# A minibinder for a Halomonas DUF2383 domain

A phenylalanine on one of its loops is the landmark of this site on a DUF2383 domain-containing protein from Halomonas. Another phenylalanine and an arginine precede it, and leucines and a proline line a neighbouring helix.

Target: MIDIKTLTLLPQNELLQASTLELKTWRRYRQLALRFLPYDAELSNRMTELGVACERRLEALRWAADNLGLGACVDLPALQDEPARAHPERFFVVDGATADQLLQEAMAAAMEAHRIARQLQAVNGTPELERPLLEYARQKQLECHILMESQTDQQKRA

Starting binder, 66 residues: MTLEELARESDAAEDAFKDYLLDKLDAGTLDRDDPRTKAQAKKVKRLFFAVERLAEREGRPGYLHQ

Here is the predicted structure of the unmutated complex.
Amino acid sequence: MIDIKTLTLLPQNELLQASTLELKTWRRYRQLALRFLPYDAELSNRMTELGVACERRLEALRWAADNLGLGACVDLPALQDEPARAHPERFFVVDGATADQLLQEAMAAAMEAHRIARQLQAVNGTPELERPLLEYARQKQLECHILMESQTDQQKRA
Amino acid sequence: MTLEELARESDAAEDAFKDYLLDKLDAGTLDRDDPRTKAQAKKVKRLFFAVERLAEREGRPGYLHQ
């Protein structure tokens, strides 16, 4: 008997879920890269590097989909920037407490993304996706370590 | 200068820097080492805390006060 959860994890669904999650992560790092500029240019640059890594992962997921003839199934309809959102009070980070909070939020999101990536890897039934999903999960783990290091470095500066 | 005038200057600097950064990001030419980028980042931070200090001196709420 095929579990309903197994049916929802067809290769196109796995790729779409990973790509959608990665696009949201990319938007977060892109915004943080701008927001951190007045506070800490090195932290801002680290967010840019994390964003570039997201772009590379999106390309890898697209390539994996194309190799399966599933490229249309993972074509994200909103690859454009998200519209400007209402900011709480100020867009830019100017103090360490705000920087710590934003890094904690980014870390929590990265840990959840890594957990999801590991789940996709574990339940995948498509041999052609084994290596792409393994590499995706490994890179998300590295992302968590980078954020942890960034948070530690920020706290030493306070 | 009044607190209201200083706050308007601070808000204008933030808006100008955000617009500048979005233009550079869209063009793929954002450079953190560009002197204009550094100068605007410094100006935004300086004006933010100038407002905070004046507000505190006058016993009024600043940006970080709720």

That landmark is the target's Phe92, which meets the binder's Glu14, Phe17, Lys18 and Leu21 from helix 1 and Val44 from helix 2. All structures and binding effects described here are computed predictions, not measurements. Each trial alters the parent, meaning the best design so far. Substitutions are always in the binder.

## 1. Lys45→Leu

Lys45→Leu, in helix 2, is superior to the starting design by the score. The lysine only grazes the target's Pro38 and Val94, whereas leucine packs against both, probably because a branched hydrocarbon suits these nonpolar neighbours better than a charged chain. This variant becomes the parent.

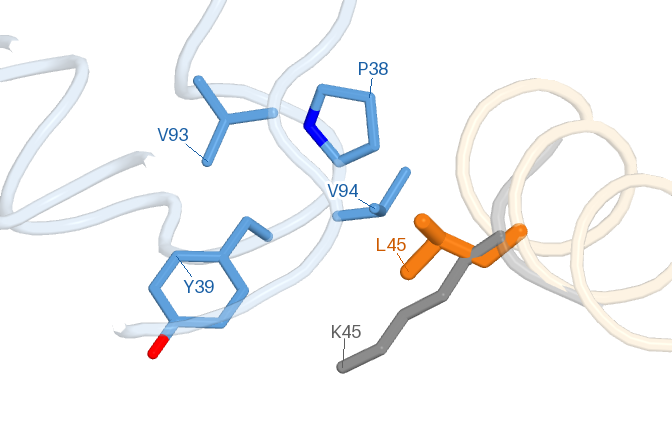
Lys45→Leu near target Pro38 and Val94, with the old side chain gray, the new one orange and target residues blue. Dashes in these pictures mark polar contacts in a single prediction; the text counts only contacts that most of the models share.

## 2. Asp11→Tyr and Thr37→Phe

Together, Asp11→Tyr and Thr37→Phe are far inferior by the score. In the parent, Asp11 in helix 1 forms a salt bridge with target Arg90, and Thr37 in helix 2 rests on target Leu37. The variant cannot be placed confidently on the target. Either ring may be too bulky, but the two effects cannot be separated.

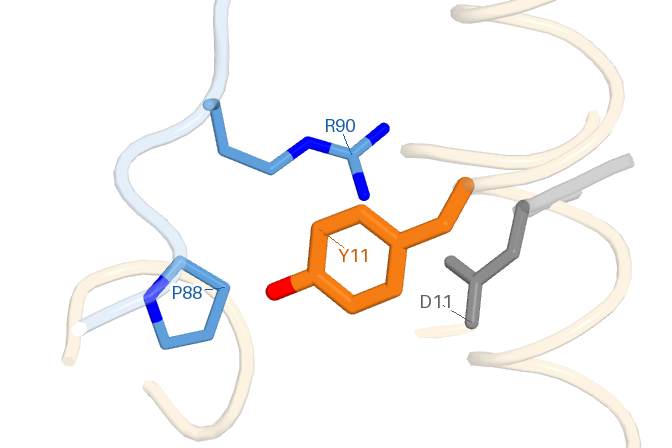
Asp11→Tyr beside target Pro88 and Arg90.

## 3. Arg32→His and Tyr63→Gln

Arg32→His with Tyr63→Gln, both in loops, scores as inferior. Histidine keeps much of the arginine's hold around the target's Leu37, Ser44 and Asn45 but loses the hydrogen bond to Thr48, perhaps for lack of reach. Gln63 gives up the tyrosine's packing and hydrogen bond with target Arg90. Either loss could be responsible.

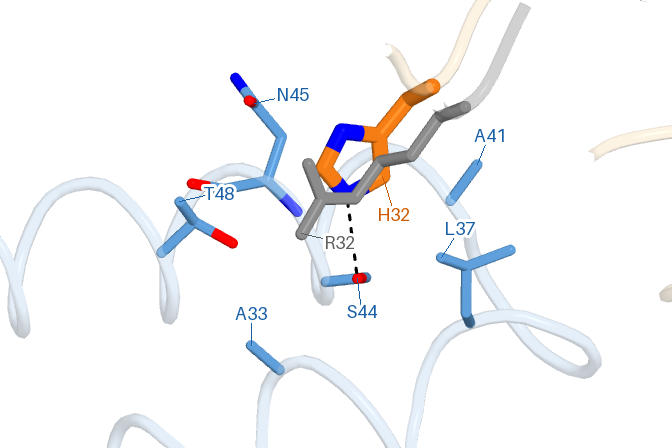
Arg32→His among target Leu37, Ser44, Asn45 and Thr48.

## 4. Tyr63→Arg

Tyr63→Arg leaves the score essentially level, and the parent stays. A positive charge now sits near target Arg90, which loses its contacts with the tyrosine and its bonds to binder Ser10 and Asp11. New packing between binder Leu64 and target Asp95 may compensate, or those polar contacts may be worth little.

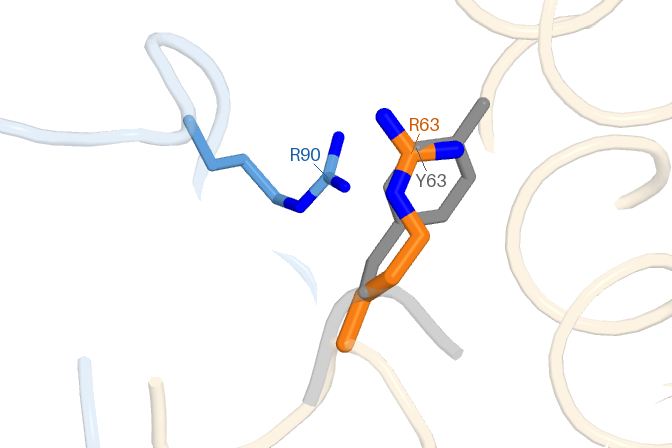
Tyr63→Arg next to target Arg90.

## 5. Glu14→Asp and Lys18→Gln

The helix 1 pair Glu14→Asp and Lys18→Gln is inferior by the score. The shorter aspartate still touches target Phe92 but loses the salt bridge to Arg90 and the hydrogen bond to the Phe91 backbone. Gln18 lies against both phenylalanines, as lysine does. The visible losses centre on position 14, though that does not clear the glutamine.

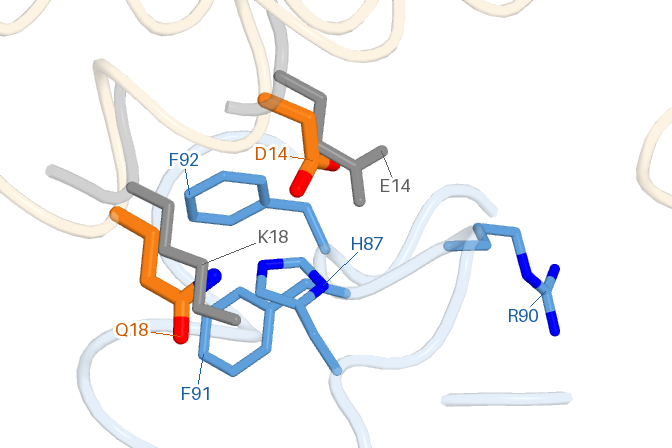
Glu14→Asp and Lys18→Gln facing target Arg90, Phe91 and Phe92.

## 6. Lys18→Ile

On its own, Lys18→Ile gives an inferior score. Isoleucine retains the packing on target Phe91 and Phe92, and only a hydrogen bond from binder Tyr63 to target Arg90 disappears, so the contacts explain little. Lysine may fit because its flexible stem can lie along the rings while its charge stays in water.

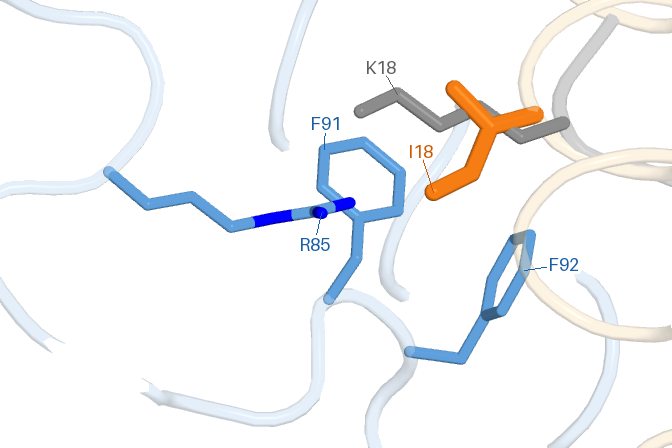
Lys18→Ile against target Phe91 and Phe92.

## 7. Phe17→Gln

The score puts Phe17→Gln far below the parent. This helix 1 ring spans the target's Pro38 and Phe92, linking its helix and loop, while glutamine reaches only Phe92. A smaller, polar side chain presumably leaves this hydrophobic space poorly filled.

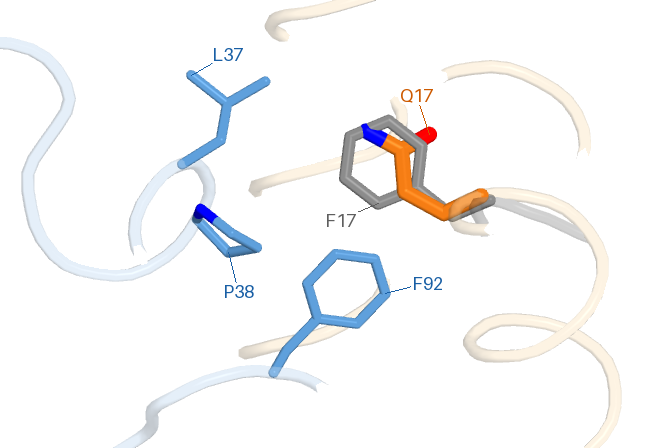
Phe17→Gln by target Leu37, Pro38 and Phe92.

## 8. Asp26→Tyr

With Asp26→Tyr, at the end of helix 1, the design is superior by the score. The aspartate, paired with target Arg30 at the outset, has no stable partner in the parent. Tyrosine packs on target Asp81 and hydrogen-bonds to the Glu82 backbone. A neutral ring seems better suited than a carboxylate to this acidic stretch of loop, and Tyr26 is carried forward with Leu45.

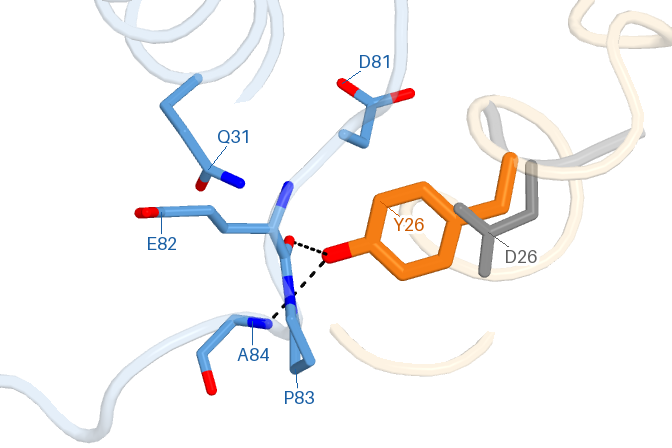
Asp26→Tyr near target Asp81 and Glu82, with the old binder laid onto the new pose.

## 9. Leu21→Met

Leu21→Met proves far inferior by the score. From helix 1, leucine touches the target's Leu34, Leu37 and Phe92 at once; methionine keeps the leucines but loses Phe92. Since both side chains are hydrophobic, the likely difference is shape, with leucine's forked tip filling the junction better.

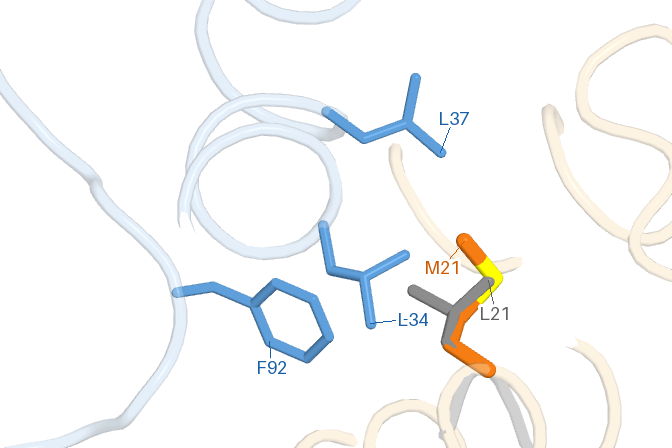
Leu21→Met among target Leu34, Leu37 and Phe92.

## 10. Phe48→Tyr and Leu64→Glu

Combining Phe48→Tyr in helix 2 with Leu64→Glu in the tail yields an inferior score. Tyr48 still packs on target Arg90 and Val94, but Glu64 loses the leucine's light touch on Val94 and Asp95. Binder Ser10 and Asp11 also let go of Arg90. The added hydroxyl could be at fault, as could placing an acid near Asp95.

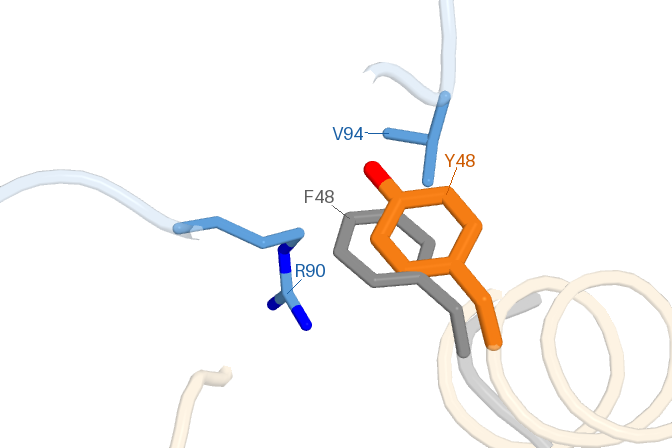
Phe48→Tyr beside target Arg90 and Val94.

## 11. Lys18→Tyr

By the score, Lys18→Tyr is far inferior. Tyrosine keeps the contacts with target Phe91 and Phe92, adds packing on Arg85 and hydrogen-bonds to the Pro83 backbone. Further along the helix, however, binder Leu22 leaves target Leu34 and binder Tyr26 comes off target Asp81. The ring appears to gain its local contacts at the expense of the wider fit.

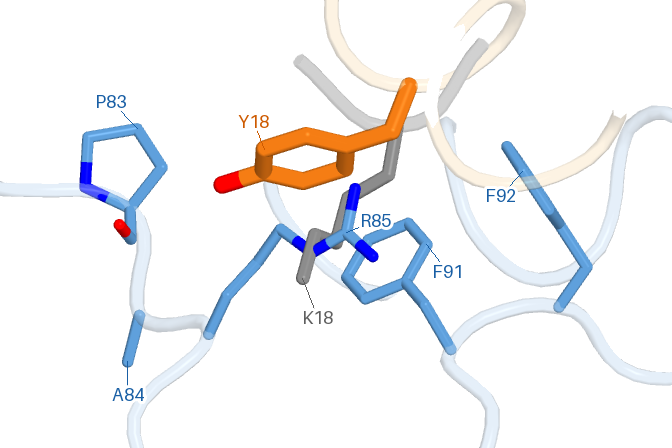
Lys18→Tyr with target Pro83, Arg85, Phe91 and Phe92.

## 12. Phe48→Ile

Phe48→Ile also scores as far inferior. Isoleucine touches the same target residues, Arg90 and Val94, but binder Tyr63 loses its hold on Arg90 and binder Tyr26 its bond to the target's Glu82 backbone. A flat ring may support this corner in a way that a smaller, β-branched side chain cannot.

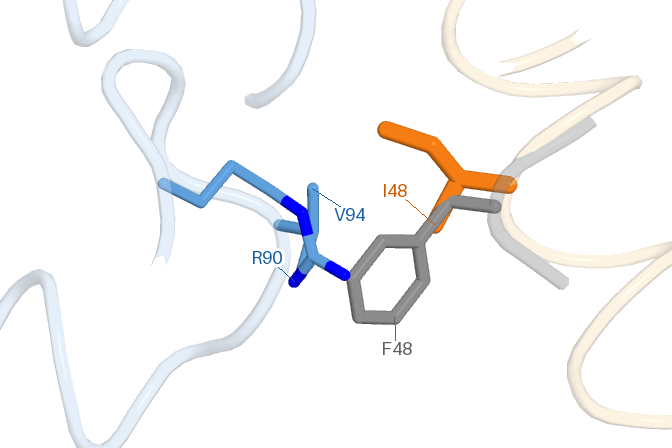
Phe48→Ile against target Arg90 and Val94.

## 13. Leu21→Arg

Leu21→Arg falls far short of the parent by the score, and no reliable binding pose emerges. A long, charged side chain replaces the one nestled among target Leu34, Leu37 and Phe92, where it would probably be both crowded and poorly solvated.

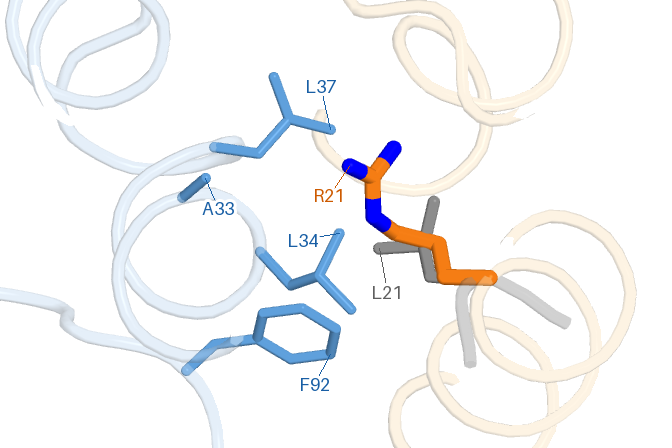
Leu21→Arg near target Leu34, Leu37 and Phe92, with the variant laid onto the earlier design's pose.

## 14. Glu14→Gln and Leu22→Tyr

Glu14→Gln with Leu22→Tyr is superior by the score. In helix 1, Tyr22 keeps the leucine's contact with target Leu34 and extends to Phe91, plausibly tying the target's helix and loop together. Gln14 stays on target Phe92 but gives up the Arg90 salt bridge and the bond to the Phe91 backbone, so neither is indispensable here. The credit cannot be divided, and both substitutions enter the parent.

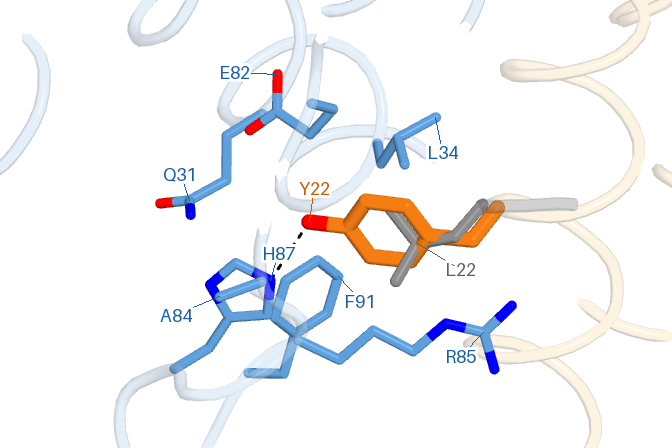
Leu22→Tyr near target Leu34 and Phe91.

## 15. Leu21→Ile and Arg32→Gly

The score rates Leu21→Ile plus Arg32→Gly far inferior. Like methionine, isoleucine holds target Leu34 and Leu37 but misses Phe92. Glycine, having no side chain, forfeits the arginine's packing on target Leu37, Ser44 and Asn45 and its hydrogen bonds to Ser44 and Thr48. Both changes could contribute.

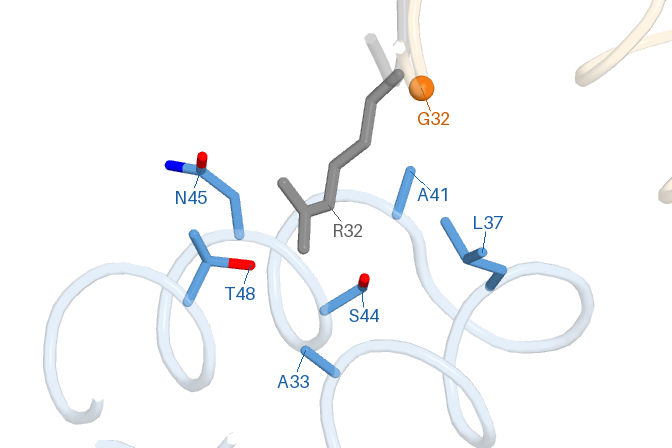
Arg32→Gly opposite target Leu37, Ser44, Asn45 and Thr48.

## 16. Lys18→Leu and Tyr26→Asp

Lys18→Leu and Tyr26→Asp make a design that is far inferior by the score. In the parent, Tyr26 lies on target Gln80 and Glu82. Aspartate forms salt bridges with target Arg30 and Arg85 but brings its charge close to Glu82. Leu18 touches target His87 as well as Phe91 and Phe92, while binder Tyr22 loses Phe91. Earlier trials cast suspicion on both substitutions.

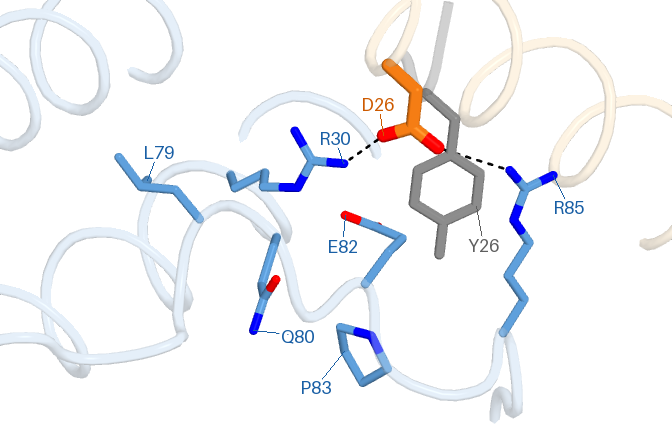
Tyr26→Asp amid target Arg30, Gln80, Glu82 and Arg85.

## 17. Leu25→Ile

Leu25→Ile, late in helix 1, is far inferior by the score, although the side chains are isomers. Leucine packs on target Arg30 and Leu34; isoleucine trades Arg30 for Asp81. Binder Tyr26 also loses target Glu82, and binder Arg32 its bond to target Thr48. Branching nearer the backbone may shift how this end of the binder sits.

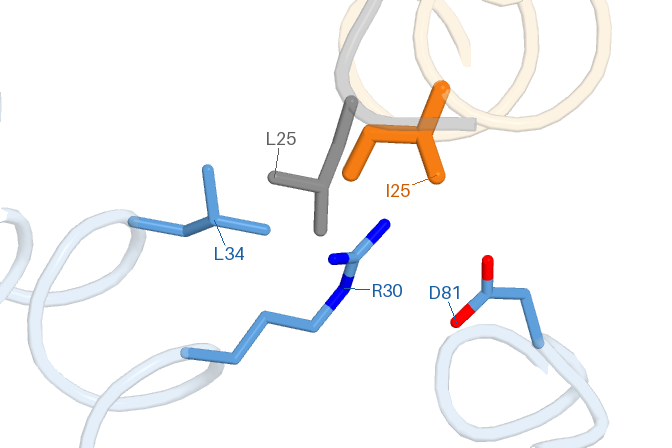
Leu25→Ile beside target Arg30, Leu34 and Asp81.

## 18. Tyr22→Lys

Tyr22→Lys returns a far inferior score. Lysine loses target Phe91 and only brushes Leu34, and binder Tyr26 slips off target Glu82. This suggests that position 22 needs a broad, largely nonpolar surface, though it does not establish how much tyrosine gains over the original leucine.

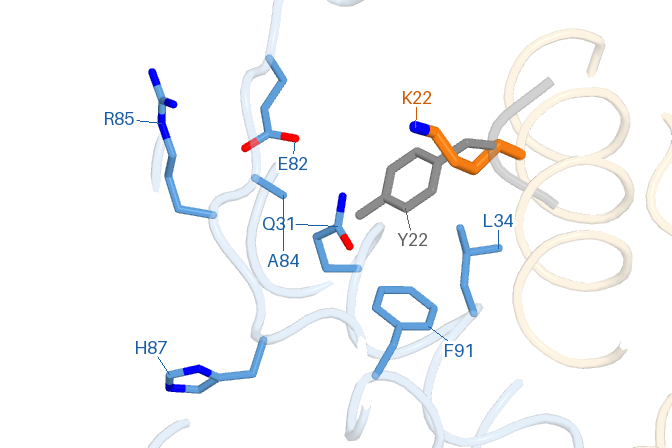
Tyr22→Lys near target Leu34, Glu82 and Phe91.

## The final design

The best design overall comes from trial 14 and carries Glu14→Gln, Leu22→Tyr, Asp26→Tyr and Lys45→Leu. It is far superior to the start by the score, and its interface is predicted with confidence.

Final binder: MTLEELARESDAAQDAFKDYLYDKLYAGTLDRDDPRTKAQAKKVLRLFFAVERLAEREGRPGYLHQ

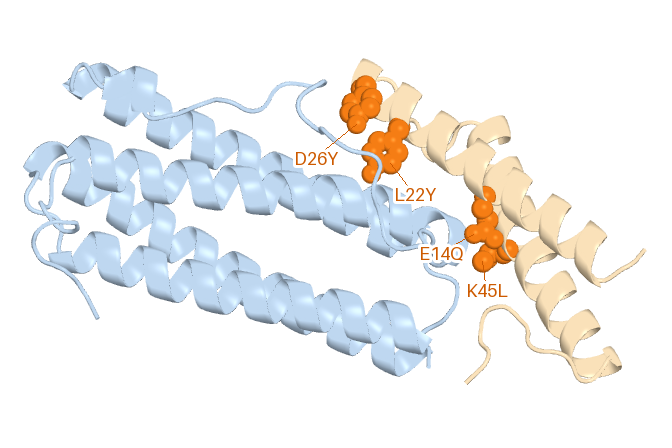
The whole final complex, with the target pale blue, the binder pale orange and side chains that differ from the start as orange spheres.

## What this target wants

The predictions favor close hydrophobic packing across the target's Leu34, Leu37, Pro38, Phe91 and Phe92. On binder helix 1, that means phenylalanine at 17, leucine at 21 and 25, and a large, mostly nonpolar residue such as tyrosine at 22. Lysine is preferred at 18, along the target's two phenylalanines, and tyrosine at 26, against its Gln80–Glu82 stretch. On helix 2, leucine at 45 and phenylalanine at 48 cover target Val94.

Polar contacts are less clear-cut. Binder Arg32 looks worth keeping for its reach to target Ser44 and Thr48, although it is never changed alone. Binder position 14 accepts neutral glutamine alongside Tyr22, and the final design has no salt bridge to target Arg90.

The predictions disfavor polar or charged side chains at 17, 21 and 22, an acid at 26, and isoleucine or tyrosine at 18. Conservative swaps also call for caution: methionine at 21 and isoleucine at 25 or 48 all preserve hydrophobicity, yet each sharply worsens predicted binding.